Scientist: The target is an ester cyclase, or possibly one domain of it: MNRFIPGILAVVLGGSALAGTAAGSTTNVSPAVAAAAAAVPDAAVTTADAATRRQHERLTLDWVRLWNGDYRHVDRFIAPDFGMHAALLDGGDGSAVTGPSGLVGLIRQIRGPLPDLHFRVQVGPIIDGDRIVVRWIATGTYAGGFPGATAAVGTDISFEGTDIVRVDHAGRIVEYWLNADTLGLVTQLGVTGG

The starting binder is a nanobody, numbered sequentially along its chain: EVQLQASGGGLVQPGGSLRLSCAASGIKVDFATMSWYRQAPGKQREVVATIITGVPPTYQDSVEGRFTISRDMAKNTVYLQMNSLKPEDTAVYFCNARFLFLRGLNYWGQGTQVTVSS

The predicted pose of the binder on its target:
Amino acid sequence: MNRFIPGILAVVLGGSALAGTAAGSTTNVSPAVAAAAAAVPDAAVTTADAATRRQHERLTLDWVRLWNGDYRHVDRFIAPDFGMHAALLDGGDGSAVTGPSGLVGLIRQIRGPLPDLHFRVQVGPIIDGDRIVVRWIATGTYAGGFPGATAAVGTDISFEGTDIVRVDHAGRIVEYWLNADTLGLVTQLGVTGG
Amino acid sequence: EVQLQASGGGLVQPGGSLRLSCAASGIKVDFATMSWYRQAPGKQREVVATIITGVPPTYQDSVEGRFTISRDMAKNTVYLQMNSLKPEDTAVYFCNARFLFLRGLNYWGQGTQVTVSS
């Protein structure tokens, strides 16, 4: 689905909302009445929602830069009490991945065998309240060192996933849910169990 | 093929020191969760120390302050420096590599015996 831009007013103006305020038989609603109905709650709410959206869009850029190996300033947008949830089939947990340094450690673990790994957004950010959802694709070139991998150095790798993050009251990412196509990744690397 | 080669065990008197080494091949130790475990006679295997890139090492309460886990990435080796050894540290020590995102990727080295006796 396309990235949503706030365009509901443009569609509604062609439909009915302002013209259909149904203020009587005249086709021309008073500009003051129509402006009051259109401007007051929607404009004020849109300005506050726009500021929140801009903040969350900025966090999304910071999040993607982090996953692309830019660890500078991680403490500014990742909460000290950051925690994560991974969708591990064996019931494993992400409890060892805590705080900004734990997250950097995880990212370095993933990026190590794929030093040119590049994440880009396919869908989103989808922003609702304190939640941000991003569907991404990651591409890279295998450089060796992945446990059990039989793929040749130089093998192209591509896999996808979805991140859900929660933003705390200080405006930092505090909670992370990861689903990724790890089967696709290990299949491309030719991973055989130990 | 992943292989973990633990060494450095031996017989030592109480209060002494040993350094265990875990040489890895088929993985890079920086890309894995690396741990030392031990198993005393008649007991279950238990975690002693764990190191993850970017995270402070963690230790079993009974060894904290006495044992230090570390890595040498040039040698692709994990160490356990064991100081102030006690008879209750007597066990076979094992190196382990684990990966958080990959179910079933949990690799064990052969054990190395540590014996602390007067």
């Amino acid at each position: 689905m396309n990235r949503f831009i706030p365009g509901i007013l443009a569609v509604v103006l062609g439909g009915s909302a302002l013209a259909g305020t149904a203020a009587g038989s005249t086709t021309n609603v008073s500009p003051a009445v129509a402006a009051a109905a259109a401007a007051v709650p929607d404009a004020a709410v849109t300005t506050a929602d726009a500021a929140t959206r801009r903040q969350h869009e900025r966090l999304t850029l910071d999040w993607v830069r982090l996953w692309n190996g830019d660890y500078r300033h991680v403490d500014r947008f990742i909460a000290p009490d950051f925690g994560m949830h991974a969708a591990l089939l064996d019931g494993g947990d992400g409890s060892a991945v805590t705080g900004p340094s734990g997250l950097v450690g995880l990212i370095r673990q993933i990026r190590g065998p794929l030093p040119d790994l590049h994440f880009r957004v396919q869908v989103g950010p989808i922003i609702d309240g304190d939640r941000i959802v991003v569907r991404w694709i990651a591409t890279g070139t295998y450089a060796g060192g992945f446990p059990g991998a039989t793929a040749a150095v130089g093998t192209d790798i591509s896999f996808e996933g979805t991140d859900i993050v929660r933003v705390d009251h200080a405006g930092r990412i505090v909670e992370y849910w990861l689903n990724a196509d790890t089967l696709g990744l290990v299949t491309q690397l030719g991973v055989t169990g130990g | 093929e992943v292989q973990l080669q633990a060494s450095g065990g031996g017989l030592v008197q109480p209060g002494g020191s040993l350094r265990l080494s875990c040489a890895a091949s088929g993985i890079k130790v920086d890309f894995a969760t690396m741990s030392w475990y031990r198993q005393a006679p008649g007991k279950q295997r238990e975690v002693v120390a764990t190191i993850i890139t970017g995270v402070p090492p963690t230790y079993q309460d009974s060894v904290e302050g006495r044992f230090t886990i570390s890595r040498d990435m040039a040698k692709n080796t994990v160490y356990l420096q064991m100081n102030s050894l006690k008879p209750e540290d007597t066990a076979v020590y094992f190196c382990n590599a684990r990966f958080l995102f990959l179910r079933g990727l949990n690799y064990w080295g052969q054990g190395t015996q540590v014996t602390v006796s007067s």

What is the site like?

Colleague: On the target, a helical stretch from Ser101 to Gly112 lies near loops bearing Leu88, Asp90, Ala96, Val97, Pro113 and Gly144 to Pro147. Met84 and Leu178 come from strands, and Thr182 and Leu185 are helical. All structures and binding changes here are computed predictions, not measurements. The starting nanobody, our current lead, cannot be placed on the target with confidence.

Scientist: Is the F31Y candidate predicted to be a poorer binder than the current lead?

Colleague: No, an equivalent one. The mutation adds a hydroxyl to a ring in CDR1. Neither version has a reliable pose, so there are no contacts to compare.

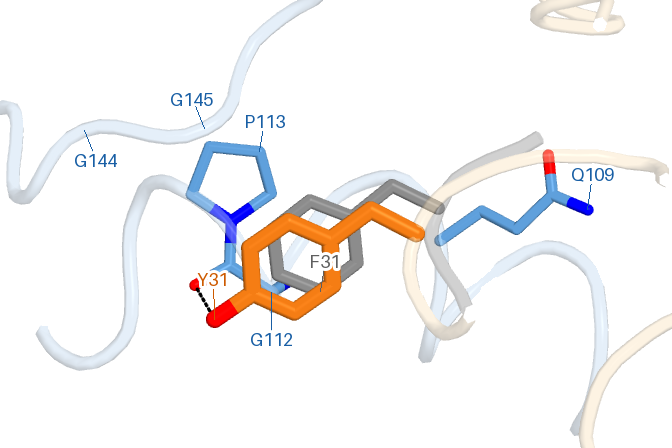
F31Y near target Gln109, Gly112 and Pro113, with the old side chain gray, the new one orange and target residues blue. These views use one predicted model apiece and draw its polar contacts as dashes; a bond that most other predictions lack is treated as absent in the text.

Scientist: If the current lead acquires I27Q and F31R, which way does predicted binding move?

Colleague: Downward, most likely. Two hydrophobic CDR1 side chains become polar, one of them charged. Losing nonpolar surface could matter, but the pose stays uncertain and neither mutation can be singled out.

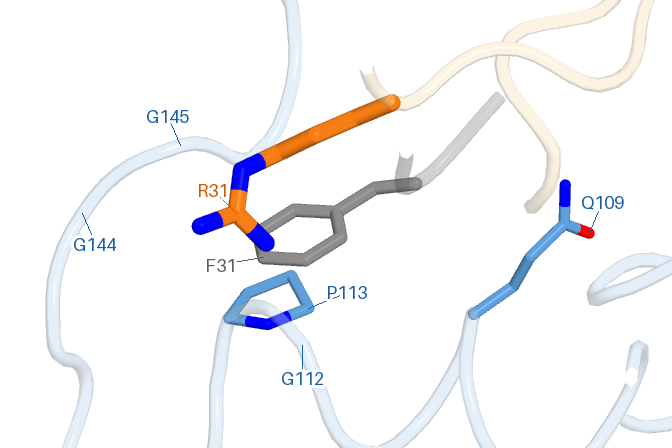
F31R with target Gln109, Gly112, Pro113 and Gly145.

Scientist: What is the expected affinity change for R103K with Y107T?

Colleague: None to speak of. CDR3 keeps its positive charge and trades an aromatic ring for a small polar side chain. The binder still has no dependable placement.

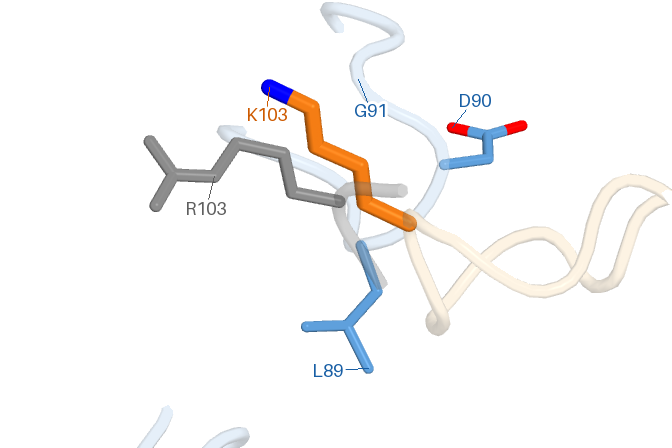
R103K with target Leu89, Asp90 and Gly91.

Scientist: Is L105W a predicted improvement over the current lead?

Colleague: No, it's on par. Tryptophan offers CDR3 a much broader hydrophobic face, but no convincing pose emerges.

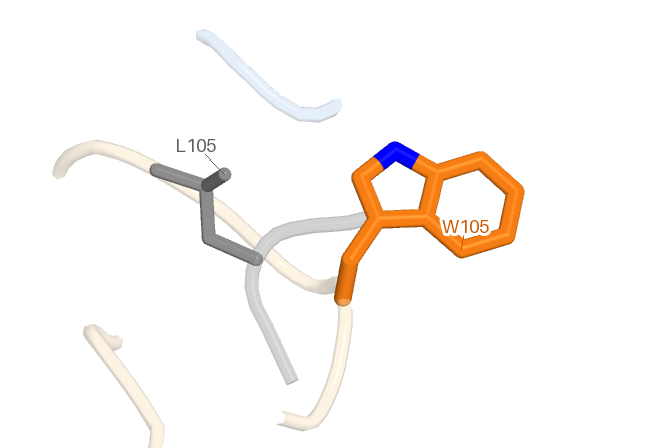
L105W, with the old binder laid onto the new pose and no target residue near enough to draw.

Scientist: Does R103K with Y107H make a poorer binder in the predictions?

Colleague: No, a comparable one. Histidine keeps a ring at binder position 107, yet fares like threonine. With the binder unplaced, that says little about what the position needs.

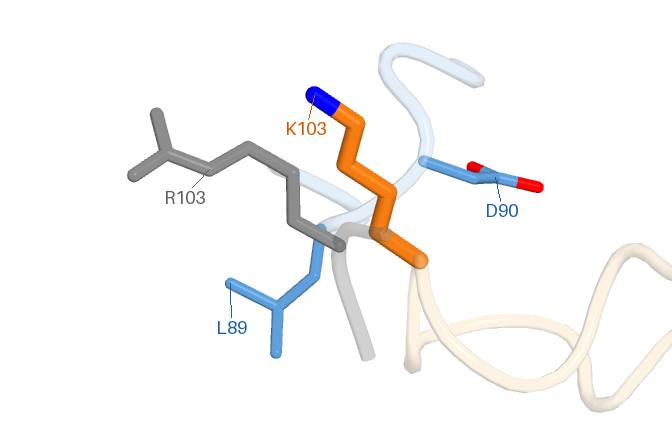
R103K with target Leu89 and Asp90.

Scientist: Suppose the current lead takes on L100F. Where does modelled binding go?

Colleague: Probably nowhere. A branched CDR3 side chain becomes a larger, flat one, and the pose remains unresolved.

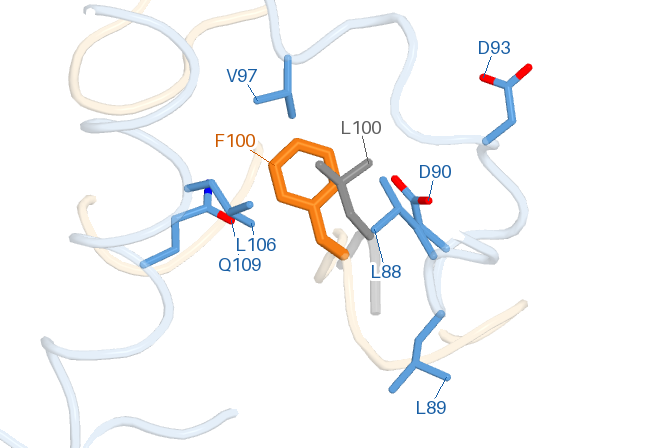
L100F with target Leu88, Val97, Leu106 and Gln109.

Scientist: What affinity change is expected from F99H?

Colleague: An increase, and this candidate becomes the current lead. There is now a credible pose, with His99 in CDR3 lying against the target's Gln109 and Phe146. Histidine is still a flat ring, but smaller and more polar, which may suit a spot between an amide and an aromatic group.

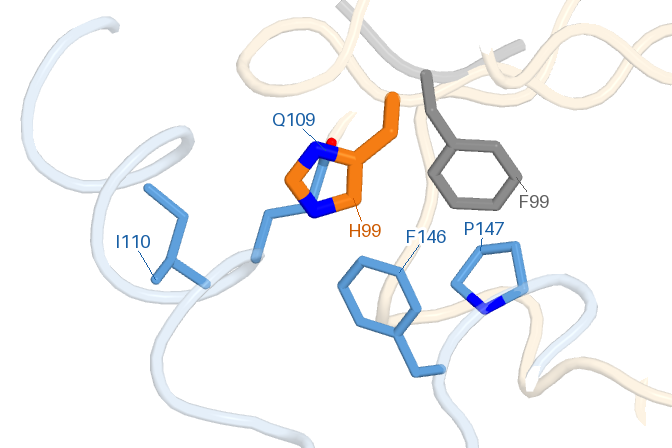
F99H with target Gln109, Ile110, Phe146 and Pro147.

Scientist: Do F31S and A32S together improve on the current lead's predicted binding?

Colleague: No, they're a large step backward. In the lead, the binder's Phe31 covers target Gly112, Pro113 and Gly145, while its Ala32 just grazes Gln109 and Pro147. With the serines, the pose is no longer trustworthy. Glycine and proline offer a surface that a ring can lie against, so losing Phe31 is a plausible cause, though the mutations aren't separated.

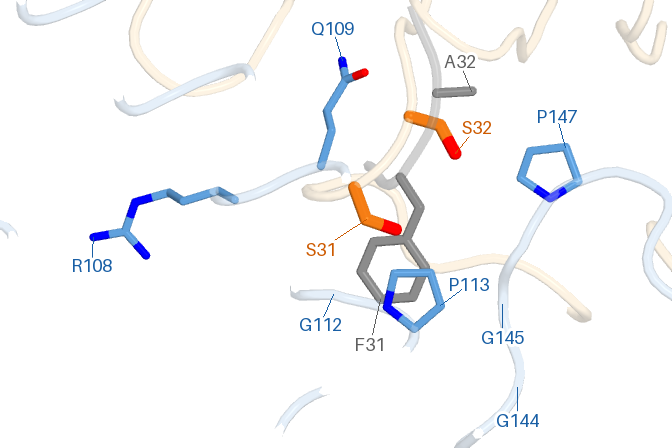
F31S and A32S with target Gln109, Gly112, Pro113, Gly145 and Pro147.

Scientist: Is the F31W candidate expected to bind more poorly?

Colleague: Yes, more poorly. Tryptophan is aromatic too, yet the well-defined pose disappears, and with it the contacts to target Gly112, Pro113 and Gly145. Since this mutation comes alone, I infer that size or shape matters here as well as aromatic character.

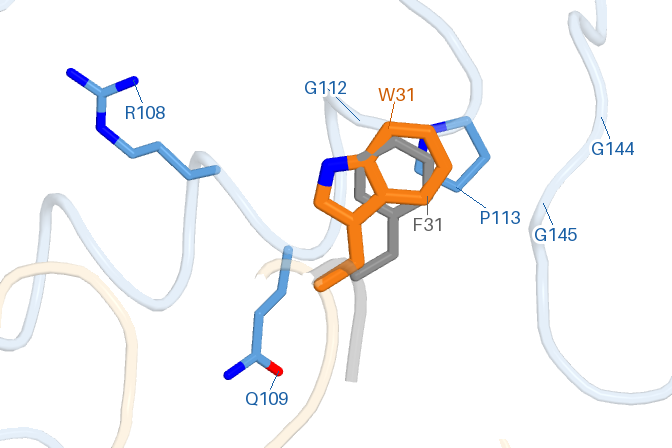
F31W with target Arg108, Gly112, Pro113 and Gly145.

Scientist: With I27E and L105I added to the current lead, which direction does predicted binding take?

Colleague: Sharply downward. The binder's Ile27 rests on target Pro147, and its Leu105 on Phe146 and Val191. The candidate has no reliable pose. Glutamate puts a charge at a nonpolar contact, and isoleucine branches closer to the backbone than leucine, so either could disturb the fit.

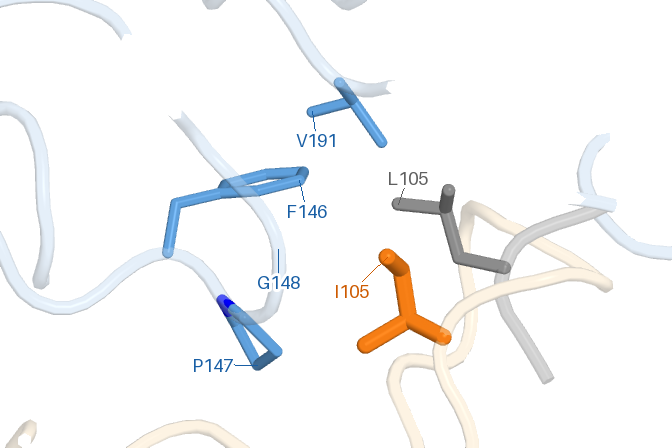
L105I with target Phe146, Pro147 and Val191.

Scientist: What should we expect of affinity with A32F and L102F?

Colleague: A large predicted increase, making this the current lead. The binder's Ala32 only skimmed target Gln109 and Pro147, whereas Phe32 sits firmly against Pro147. In CDR3, Phe102 meets the same target residues as leucine did: Phe146, Thr182 and Val186. The pose also shifts, bringing the binder's Leu100 onto target Gly105 and its Leu105 onto Pro147. The larger rings probably cover these mostly nonpolar surfaces better, but the credit belongs to the pair.

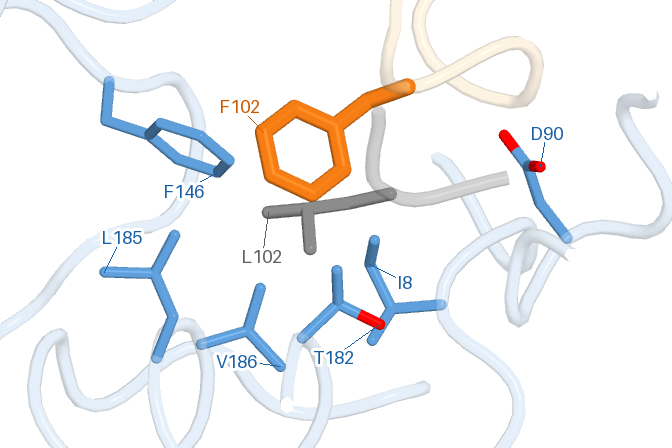
L102F with target Phe146, Thr182, Leu185 and Val186.

Scientist: On this background, is L100F a predicted improvement?

Colleague: No, a major step backward. The binder's Leu100 nestles among target Val97, Gly105, Leu106 and Gln109, with a backbone hydrogen bond to Gln109. Phenylalanine keeps that bond, along with Val97 and Leu106, and reaches Ala96, but it loses the packing against Gly105 and Gln109. The binder's Phe102 picks up Leu185, evidently without compensating. The ring seems to fit the target helix less well. The same mutation was neutral earlier, perhaps because there was no settled fit to spoil.

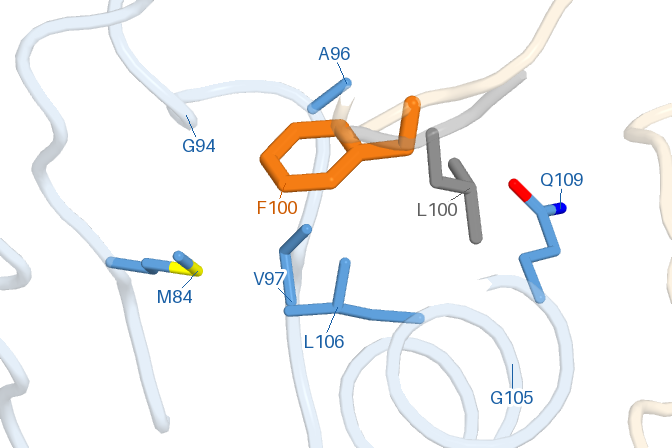
L100F with target Ala96, Val97, Gly105, Leu106 and Gln109.

Scientist: Is a candidate with G26F and L105F modelled as a poorer binder?

Colleague: No, an equivalent one, so the lead stays. Binder position 26 only brushes target Pro147 with either residue, and Phe105 contacts Phe146 and Pro147 just as leucine does. The binder's Arg103 gains a hydrogen bond to the backbone of target Gly91, while its Phe102 loses Val186. The extra bulk seems to find little new to cover.

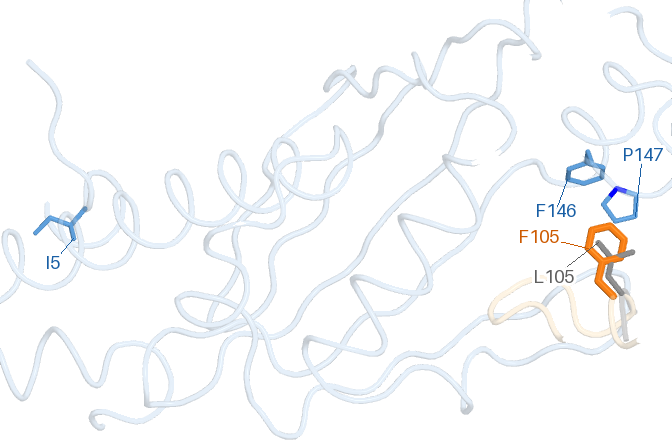
L105F with target Ile5, Phe146 and Pro147.

Scientist: If the current lead acquires F101L, how does computed binding move?

Colleague: Strongly upward, and this becomes the current lead. The binder's Phe101 touched target Leu88, Leu106, Ile110, Leu178 and Thr182, while leucine keeps only Leu88 and Leu178. Its neighbours adjust: Leu100 gains target Ala96, and Phe102 gains Leu88 while giving up Val186. The shorter reach at position 101 doesn't itself explain the gain. My inference is that leucine still supplies hydrophobic contact while letting the loop settle more comfortably.

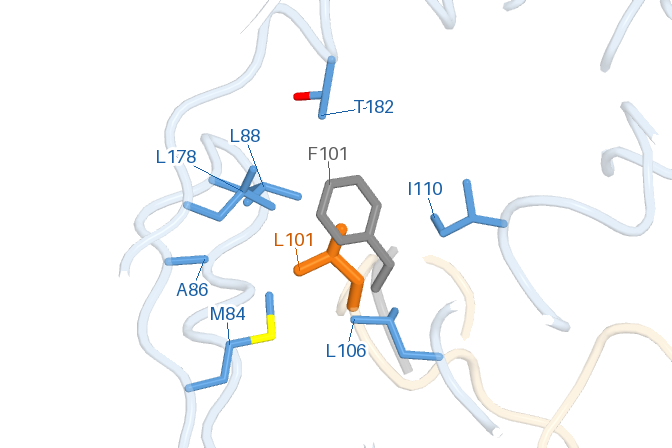
F101L with target Leu88, Leu106, Ile110, Leu178 and Thr182.

Scientist: What is the expected affinity change for R103H?

Colleague: Essentially none, so it isn't kept. Both binder residues lie against target Asp90 and Gly91 and hydrogen-bond to Asp90 through their backbone. Histidine adds contact with Gly92 and a hydrogen bond to the Gly91 backbone, to no net effect. The shared backbone bond may matter more than the side chain, which would explain why arginine's charge seems dispensable.

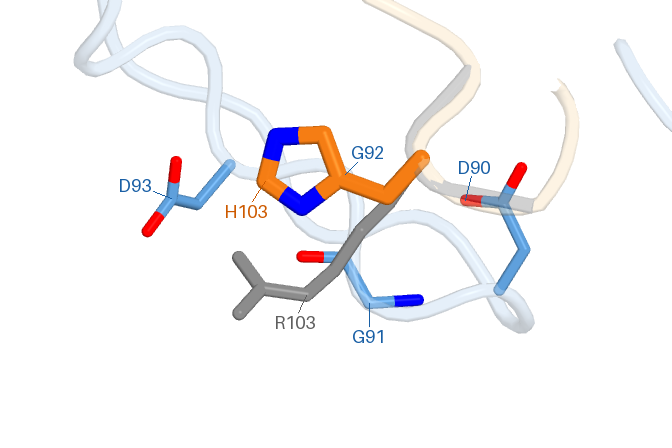
R103H with target Asp90, Gly91, Gly92 and Asp93.

Scientist: Is T53S with H99N an improvement, as predicted?

Colleague: No, it's a long step backward. The binder's Thr53, in CDR2, leans on target Arg108, and its His99 on Gln109. The smaller serine and asparagine hardly reach those partners. CDR3 also loosens: Leu100 loses target Ala96, Leu101 loses Leu178 and Phe102 loses Leu88. Trimming these supports along the target helix may unseat the loop, though I can't divide the blame.

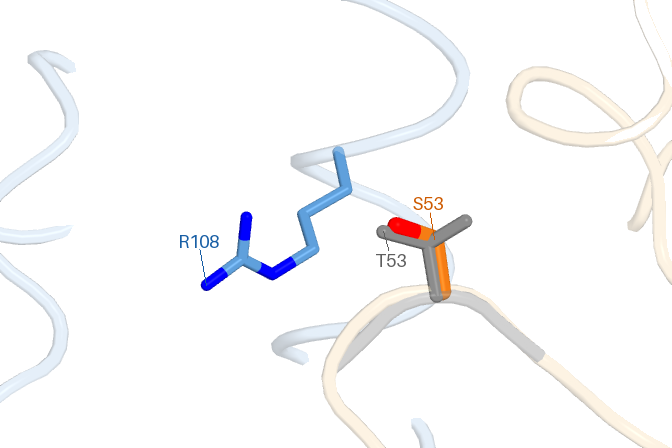
T53S with target Arg108.

Scientist: Is the L101P candidate predicted to be a poorer binder than the current lead?

Colleague: Yes, far poorer. Proline meets target Leu106 and Ile110 in place of Leu88 and Leu178. The binder's Leu100 loses target Gly105, its Phe102 trades Leu88 for Leu185, and its Arg103 loses the backbone bond to Asp90. New polar links don't rescue it: a salt bridge from binder Arg98 to target Asp93, and a hydrogen bond from His99 to the Gln109 backbone. Proline restricts the backbone and lacks an amide hydrogen, so it probably reshapes the loop. Simply being smaller than phenylalanine isn't enough here.

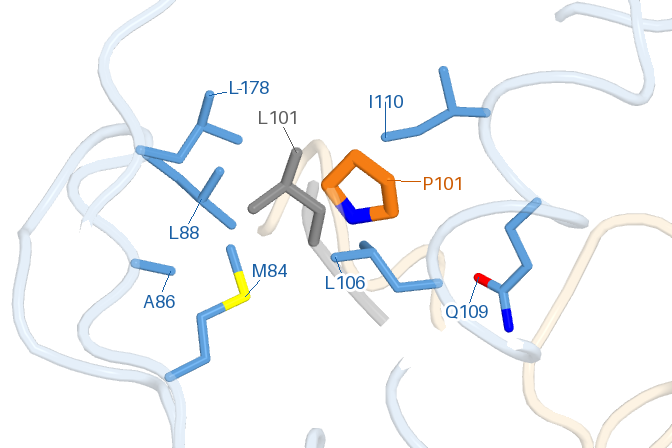
L101P with target Leu88, Leu106, Ile110 and Leu178.

Scientist: Which design is best overall?

Colleague: The one carrying A32F, F99H, F101L and L102F. It is predicted to bind far better than the start, through a confidently modelled interface: EVQLQASGGGLVQPGGSLRLSCAASGIKVDFFTMSWYRQAPGKQREVVATIITGVPPTYQDSVEGRFTISRDMAKNTVYLQMNSLKPEDTAVYFCNARHLLFRGLNYWGQGTQVTVSS

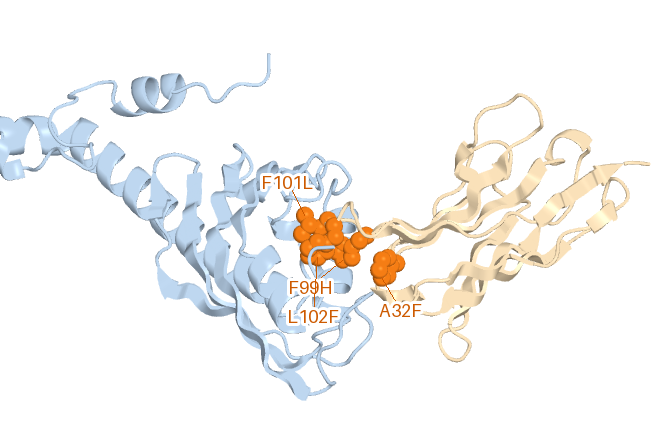
The final complex, with the target pale blue, the binder pale orange and side chains that differ from the start as orange spheres.

Scientist: So what does this target want from a binder?

Colleague: The predictions favor a closely fitted, largely hydrophobic CDR3. That means histidine at 99 against target Gln109, leucine at 100 along Ala96, Gly105, Leu106 and Gln109, leucine at 101 against Leu88 and Leu178, and phenylalanine at 102 against Leu88, Phe146 and Thr182. The binder's backbone supplies hydrogen bonds, from Leu100 to target Gln109 and from Arg103 and Gly104 to Asp90. Position 103 accepts histidine too, and 105 appears to take leucine or phenylalanine against Phe146 and Pro147.

Around that core, they favor nonpolar cover for the target's glycines and prolines. The binder's Phe31 lies over Gly112, Pro113 and Gly145, and its Ile27, Phe32 and Tyr107 meet Pro147. Along the target helix, the binder's Thr33 hydrogen-bonds to Gln109, Thr53 meets Arg108 and Val55 meets Ser101.

They disfavor tryptophan at binder position 31, phenylalanine at 100 or 101, and proline at 101. Polar replacements for the hydrophobic CDR1 residues and shrinking 53 and 99 also look risky, though that evidence comes from paired mutations. Extra bulk or an extra polar bond is no guarantee of better predicted binding, and the fit of the whole loop seems to count for more.